# Swapping residues in an antibody against a Paenibacillus N-acetyltransferase

The target, a Paenibacillus N-acetyltransferase: MNECQLTAQDTTNFDADDEWGKRKDCFTIERNTNEETMVSIPEELSKMQHRIRQAGLLDSNEVGRLFNEYRMFYNQNADIEAARQYIRERMEGHESVILVAEKPISNGFICTGLVQLYPSFSSVSMGPVWVLNDLYVHPDYRQQGIARKLLQAAKQLASERGVLRISLSTELSNKQAQALYESEGYAQDTKFMYYELNV

The starting antibody Fv, numbered sequentially along each chain: VH: EVQLQQSGPELVKPGASVKISCKTSGYNFTDYNMYWVKQSLGKSLEWIGGNNPEYDETTYKQFFKGKATLTVDKSSSTAYMELRSLTSEDSAVYYCARDGKGRPYAMDFWGQGTSVTVSS VL: DIVMTQSQKFMSTSVGDRVSVTCKSSQNILTSVAWYQQKPGQSPKALIYSAEIRDSGVPDHFTGSGSGTDFTLTISNVQSADLAEYFCQQDFVDPSTFGGGTKLEIK

The predicted pose of the binder on its target:
Amino acid sequence: MNECQLTAQDTTNFDADDEWGKRKDCFTIERNTNEETMVSIPEELSKMQHRIRQAGLLDSNEVGRLFNEYRMFYNQNADIEAARQYIRERMEGHESVILVAEKPISNGFICTGLVQLYPSFSSVSMGPVWVLNDLYVHPDYRQQGIARKLLQAAKQLASERGVLRISLSTELSNKQAQALYESEGYAQDTKFMYYELNV
Amino acid sequence: EVQLQQSGPELVKPGASVKISCKTSGYNFTDYNMYWVKQSLGKSLEWIGGNNPEYDETTYKQFFKGKATLTVDKSSSTAYMELRSLTSEDSAVYYCARDGKGRPYAMDFWGQGTSVTVSS
Amino acid sequence: DIVMTQSQKFMSTSVGDRVSVTCKSSQNILTSVAWYQQKPGQSPKALIYSAEIRDSGVPDHFTGSGSGTDFTLTISNVQSADLAEYFCQQDFVDPSTFGGGTKLEIK
């Protein structure tokens, strides 16, 4: 089951059972409780915007941790080793493209979001397409335009690699995700029905 | 003070192997990735690959798979690169350089370089 | 692999001049560019990361600019200590790749 999920831009949609602020171990965040270091934060750090880059194999464990968090939004049990293995296998097999968003802080970096795209093909167009399957922004960093930056980076990268289009799906009830995709130029497909068969 | 101290110059025969060390100090070794870079005379810098010591992960540029073996020893905060089956094309200066898994997004500290000369 | 091109192999200048070192990537890499300085007999030293952010301790007469495919390192008041070779590097995707370098000389 391919599920595309956007959780980044709507902090009001999380109920209290999704207390993401307590899951700082999902990121490389060091809690900054040393008041001396707070007054010495370099000006350059305070002005840095999120970076978008493609994740590589040396990121597989950190991406896997964030992917585990993402899966728990879909009511899956936490299984960090399975998540890490899944991500590593996709990277080693060249079966996904993963972009990450990162923000510097005084004691390190915070991985704040990811987008995972699965390469596929269009037979009619005889060319490559990407399926945007996972889009996730950590709850503590929502409403900062991170999901939009990830979408824009994915579009730019797809264009550079000759990818003909990006397709995705989202829940009918997720109006905020629909508005985001439409604002970034995605058009609702009204021509095809999609069927699944459990095997 | 962050320091990366590489082992000394190597003069070797074709077909031999060499193992270059990169001993680090002044920071927590597992907080940063360690990369290796080749610089041939009159040529640019070429990324070889690296280690993530926190998770004991390794990556290689495809050309260097089979040529280089990259390892770390967390207990001594030391990275190693072994180059095997050396030819004259392997003659270069080799650098270790750390790069943040966090800040900054550049190789901010480099070793002094290790000259490898493969004599005919 | 992403190719980083520095079309200027050599640049001659005088102390006090303003010079611009250019770098072009074969693909859009957003702002994922770093710049390095290498003086003769020394290892490279980071100057700029993320296209425009100076590394700690780098003098402010070094400035970086650009996004997408075209990137520039500007040295606004060349000093004798700036005589070096300059390299760009993309860190957008593995394997990371470097430009061919630009040697800055004084006549």

All structures and binding outcomes here are computer predictions, not measurements.

## Round 1: VH N51D

Problem: What is VH N51D likely to do to binding?

Solution: Likely nothing. In CDR-H2, asparagine and the similarly sized aspartate both merely graze target L58. Framework residue VL Y49 loses contact with target M48 at no evident cost. The starting design remains the reference.

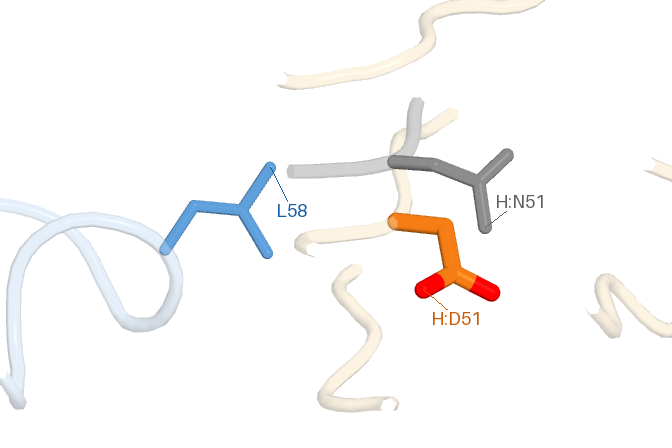
VH N51D beside target L58, with the old side chain gray, the new one orange and the target blue. In every panel, a dashed line is a polar contact in that particular model; the text counts only contacts that most of the models share.

## Round 2: VL S50Q and V93L

Problem: Does this variant bind less well than the reference?

Solution: Yes, far less well, by prediction. In the reference, VL S50 in CDR-L2 brushes target R51, and VL V93 in CDR-L3 rests against target Q54. Both replacements are larger and might crowd the interface, but no reliable pose emerges to show this. Neither stays.

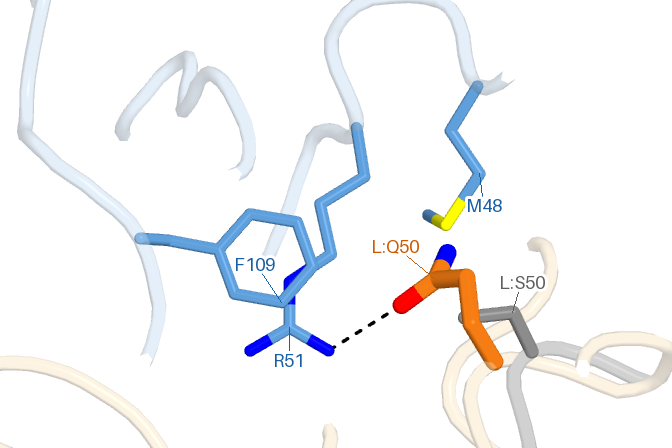
VL S50Q with target M48, R51 and F109.

## Round 3: VL L30T

Problem: Might VL L30T make this antibody a weaker binder?

Solution: Not weaker, just about equivalent in the model. The CDR-L1 leucine lies against target I52, whereas threonine hydrogen-bonds to that residue's backbone. The bond may offset lost packing, including VL F92's against target L157. The reference stands.

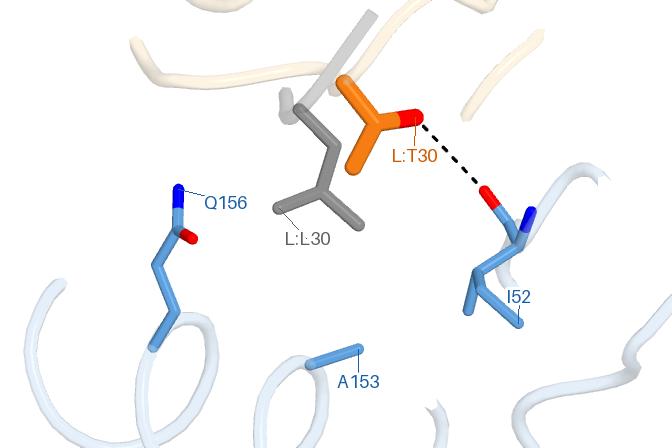
VL L30T with target I52, A153 and Q156.

## Round 4: VH G50R and E54K

Problem: What are these CDR-H2 swaps likely to do to binding?

Solution: Likely diminish it greatly. VH G50 only skims target L58, and VH E54 has no consistent partner. The variant cannot be placed with confidence. Arginine may be too bulky for a glycine's space, though the lysine could also contribute. Both are dropped.

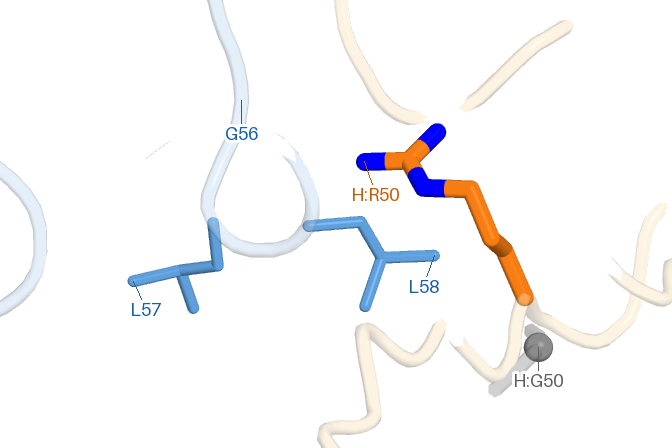
VH G50R, overlaid on the earlier pose, with target G56, L57 and L58.

## Round 5: VH Y35N and VL N28P

Problem: Is this variant expected to bind less well than the reference?

Solution: Yes, much less well. VH Y35 in CDR-H1 packs against target L58, while VL N28 in CDR-L1 makes a backbone hydrogen bond to target E160. Asparagine offers less hydrophobic surface than tyrosine, and proline has no backbone NH to donate. Either could matter, but the pose is too uncertain to tell. The reference is unchanged.

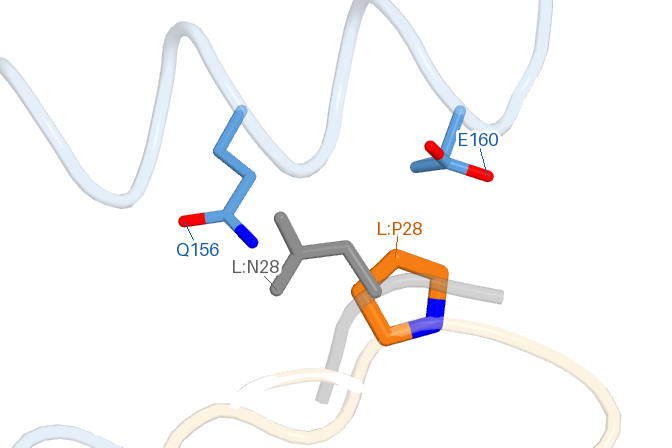
VL N28P with target Q156 and E160.

## Round 6: VH E57K and G102A

Problem: Could you tell whether these swaps weaken binding?

Solution: They do, the model suggests. VH E57 in CDR-H2 hydrogen-bonds to target S60 and N61, and VH G102 in CDR-H3 grazes target F109. Reversing the charge at VH 57 plausibly hurts, but with two swaps and no dependable pose, that remains an inference. Both are discarded.

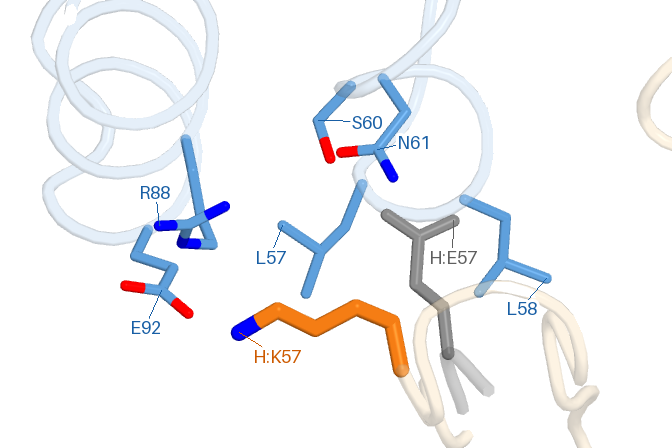
VH E57K with target L57, L58, S60, N61, R88 and E92.

## Round 7: VH E54D

Problem: What is VH E54D likely to do to binding?

Solution: Likely nothing. Neither acid holds a lasting contact with the target. Nearby VH E57 loses its hydrogen bonds to target S60 and N61, which suggests they are dispensable. The reference stays.

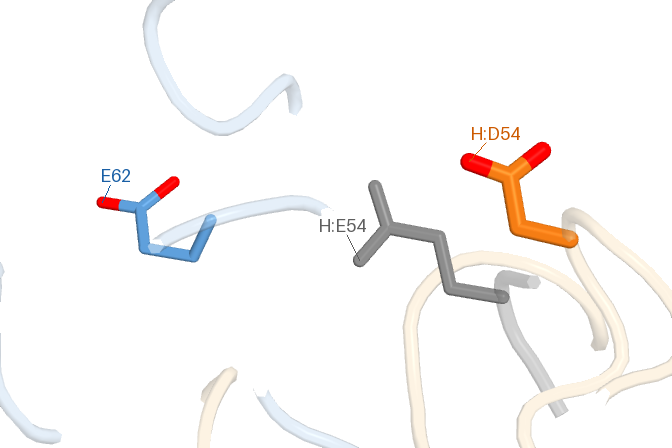
VH E54D with target E62.

## Round 8: VH G102A and R103E

Problem: Does this CDR-H3 variant bind less well than the reference?

Solution: Yes, less well, as computed. Alanine settles against target G108 and F109, where glycine made only a glancing contact. VH 103 trades a light touch on target F109 for one on G108, and VL Y49 leaves target M48. These contacts do not clearly explain the decline. Neither swap is kept.

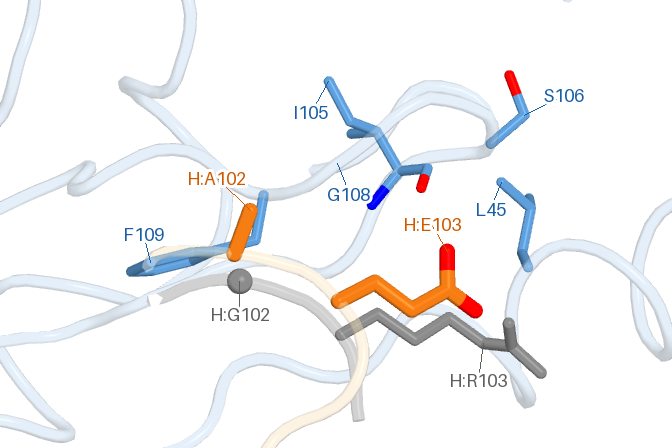
VH R103E and G102A with target L45, I105, S106, G108 and F109.

## Round 9: VH E57D and VL S50N

Problem: Might this pair make the antibody a weaker binder?

Solution: Not weaker; predicted to be stronger, in fact. The shorter acid at VH 57 keeps the hydrogen bonds to target S60 and N61 and adds a salt bridge to target R88. VL N50 packs against target R51, which serine hardly reached. Elsewhere, VH R103 forms a salt bridge with target D59. Either swap may be responsible, and both enter the new reference.

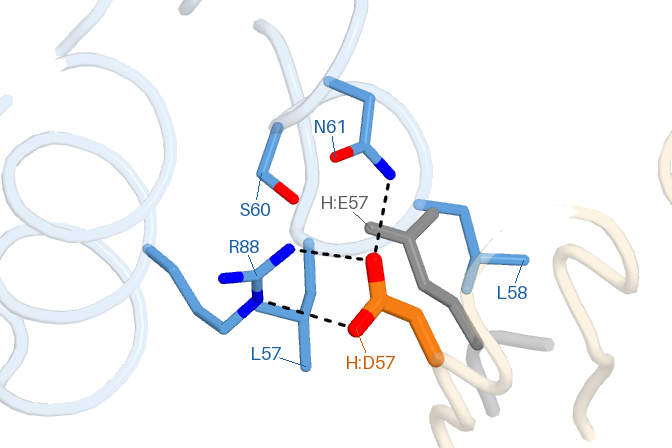
VH E57D with target L57, L58, S60, N61 and R88.

## Round 10: VH N52L and VL L30F

Problem: What are these swaps likely to do to binding?

Solution: Likely diminish it. VH N52 in CDR-H2 hydrogen-bonds to the backbone of target L58, which leucine's side chain cannot do. VL F30 keeps the contact with target I52 and also reaches A153. The lost bond is a plausible cause, although VH N33 picks up a similar one and the salt bridge from VH R103 also disappears. The round 9 design remains the reference.

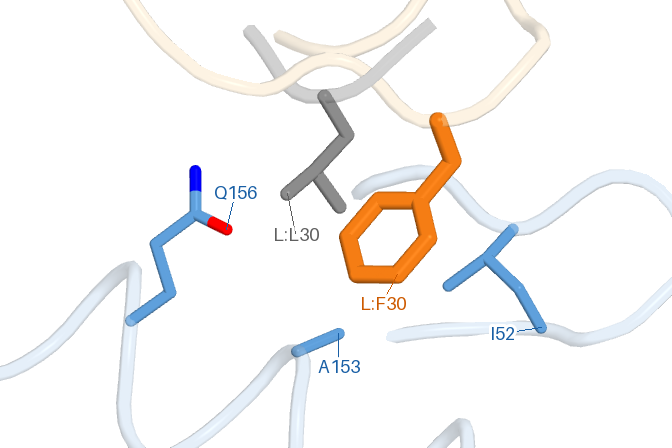
VL L30F with target I52, A153 and Q156.

## Round 11: VL S32N

Problem: Does the VL S32N variant bind less well than the reference?

Solution: No, it is predicted to bind far better. The CDR-L1 serine only brushes target R51, I52 and R53. Asparagine reaches farther and hydrogen-bonds to the backbone of target I52, probably anchoring the loop to that strand. VH R103 also loses both its salt bridge with target D59 and its unfavorable closeness to target R53. This single swap gives the new reference.

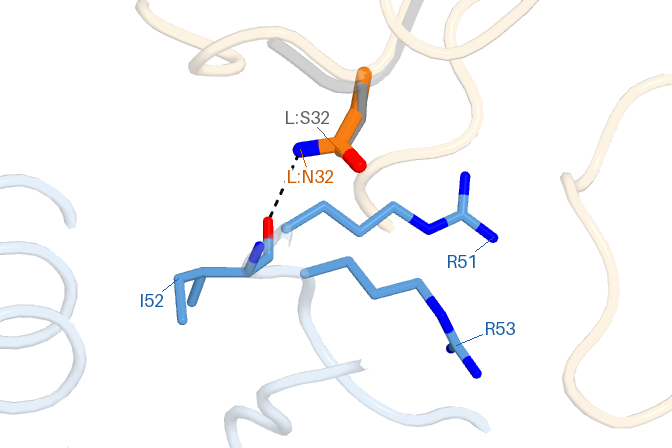
VL S32N with target R51, I52 and R53.

## Round 12: VH Y55S and G102Y

Problem: Would you say these swaps weaken binding?

Solution: They strengthen it, according to the model. Shrinking VH Y55 in CDR-H2 gives up packing against target N61 and R84. VH 102 exchanges a backbone hydrogen bond with target F109 for a ring lying against target P42, L45, P104 and G108. Covering that largely nonpolar patch may outweigh the losses, though neither swap is tested alone. Both join the reference.

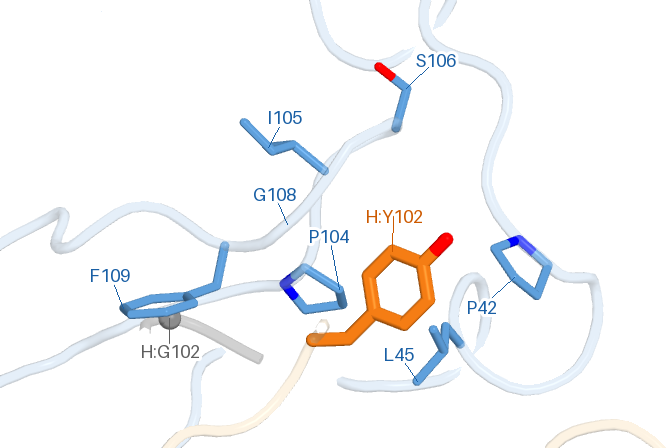
VH G102Y, with the old binder overlaid on the new pose, beside target P42, L45, P104, I105, S106, G108 and F109.

## Round 13: VH N52D and R103E

Problem: What is this pair likely to do to binding?

Solution: Likely diminish it sharply. Aspartate at VH 52 loses the hydrogen bond and packing with target L58, perhaps because it lacks asparagine's donor group. VH 103 shifts from skimming target M48 and R51 to skimming N107 through F109, and VH P104 loses its backbone bond to target R51. Either swap could be the cause, and neither is retained.

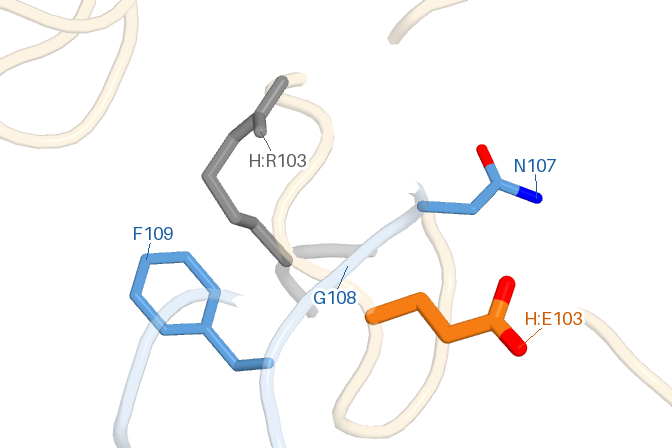
VH R103E, with the old binder overlaid on the new pose, beside target N107, G108 and F109.

## Round 14: VH T59K and K101P

Problem: Does this variant bind less well than the reference?

Solution: Yes, less well, in the prediction. Lysine at VH 59 in CDR-H2 rests against target L58, as threonine does. Proline at VH 101 gives up the contact with target N107, and VH P104 leaves target E102. Proline may reshape CDR-H3, but its effect is not isolated. The reference holds.

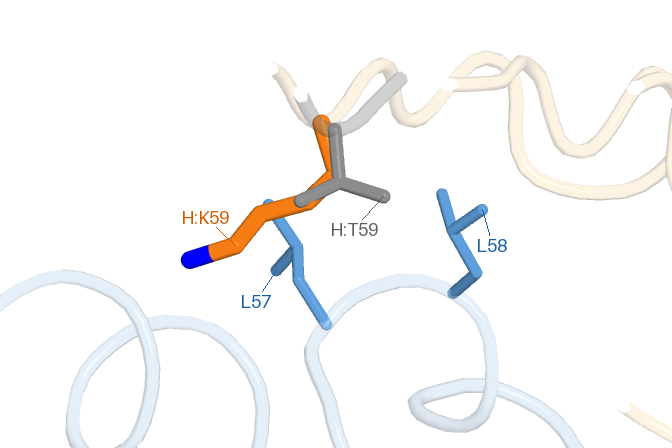
VH T59K with target L57 and L58.

## Round 15: VH G50A

Problem: Might VH G50A make the antibody a weaker binder?

Solution: Yes, a weaker binder is expected. Alanine, like glycine, scarcely meets target L58, yet VH K101 leaves target N107 and VL R54 loses its salt bridge to target E44. The local contacts offer no explanation; perhaps even a methyl group shifts the fit. Glycine stays.

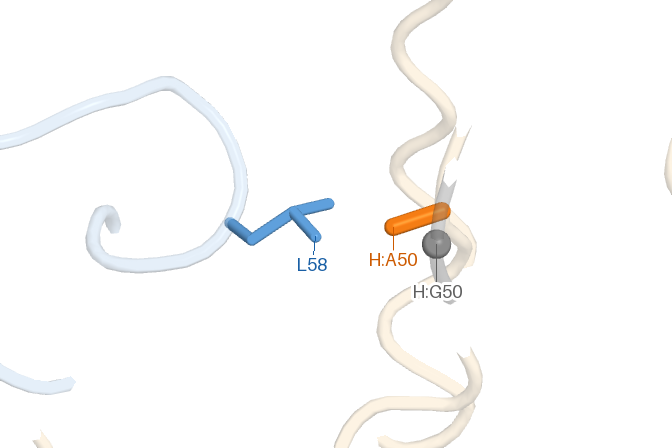
VH G50A with target L58.

## Round 16: VH D57Y and K101E

Problem: What are these swaps likely to do to binding?

Solution: Likely diminish it. Tyrosine at VH 57 keeps the packing against target L57 and R88 and avoids the like-charge encounter with target E92, but it replaces the R88 salt bridge with a hydrogen bond. Glutamate at VH 101 leaves target N107 and sits near the similarly charged target E62. Both swaps could carry an electrostatic cost, and both are dropped.

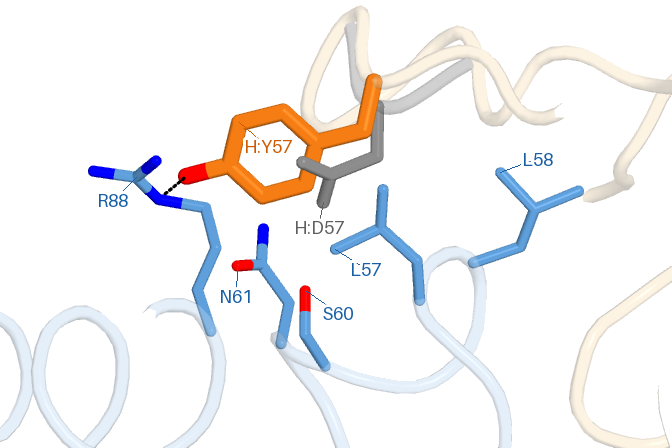
VH D57Y with target L57, L58, S60, N61 and R88.

## What the target wants

The best design comes from round 12 and carries VH Y55S, E57D and G102Y with VL S32N and S50N. It has a confidently modelled interface and is predicted to bind far better than the start.

Its sequence: VH: EVQLQQSGPELVKPGASVKISCKTSGYNFTDYNMYWVKQSLGKSLEWIGGNNPESDDTTYKQFFKGKATLTVDKSSSTAYMELRSLTSEDSAVYYCARDGKYRPYAMDFWGQGTSVTVSS VL: DIVMTQSQKFMSTSVGDRVSVTCKSSQNILTNVAWYQQKPGQSPKALIYNAEIRDSGVPDHFTGSGSGTDFTLTISNVQSADLAEYFCQQDFVDPSTFGGGTKLEIK

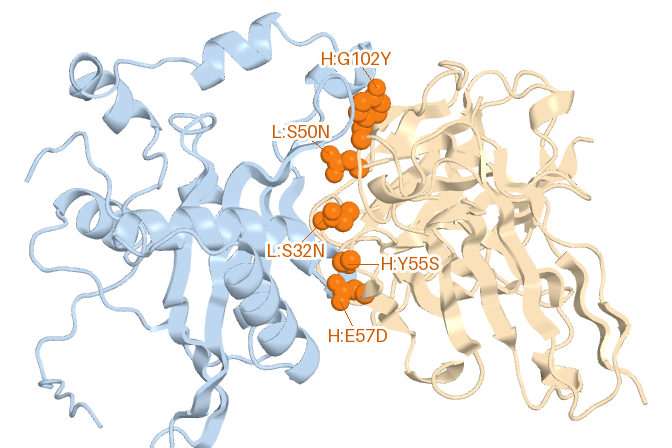
The final complex, with the target pale blue, the binder pale orange and the changed side chains as orange spheres.

The predictions favor asparagines that reach the target's backbone. The clearest case is VL N32, which bonds to target I52. VH N52 does the same at target L58, around which VH N33 and T59 also pack. Along the target's R51 to Q54 strand, VL D91 forms a salt bridge with R51, and VL F92 packs against R53 and pairs backbones with Q54.

With less certainty, because they arrive in pairs, the predictions favor a short acid at VH 57 facing target R88, an aromatic ring at VH 102 over target P42, L45 and P104, and asparagine at VL 50, finally beside target M48. VH N51D, VH E54D and VL L30T appear tolerated.

The predictions argue against enlarging VH G50. Replacing VH N52 or K101, removing the acid at VH 57 and placing glutamate at VH 103 also look best avoided, although each appears only alongside another swap.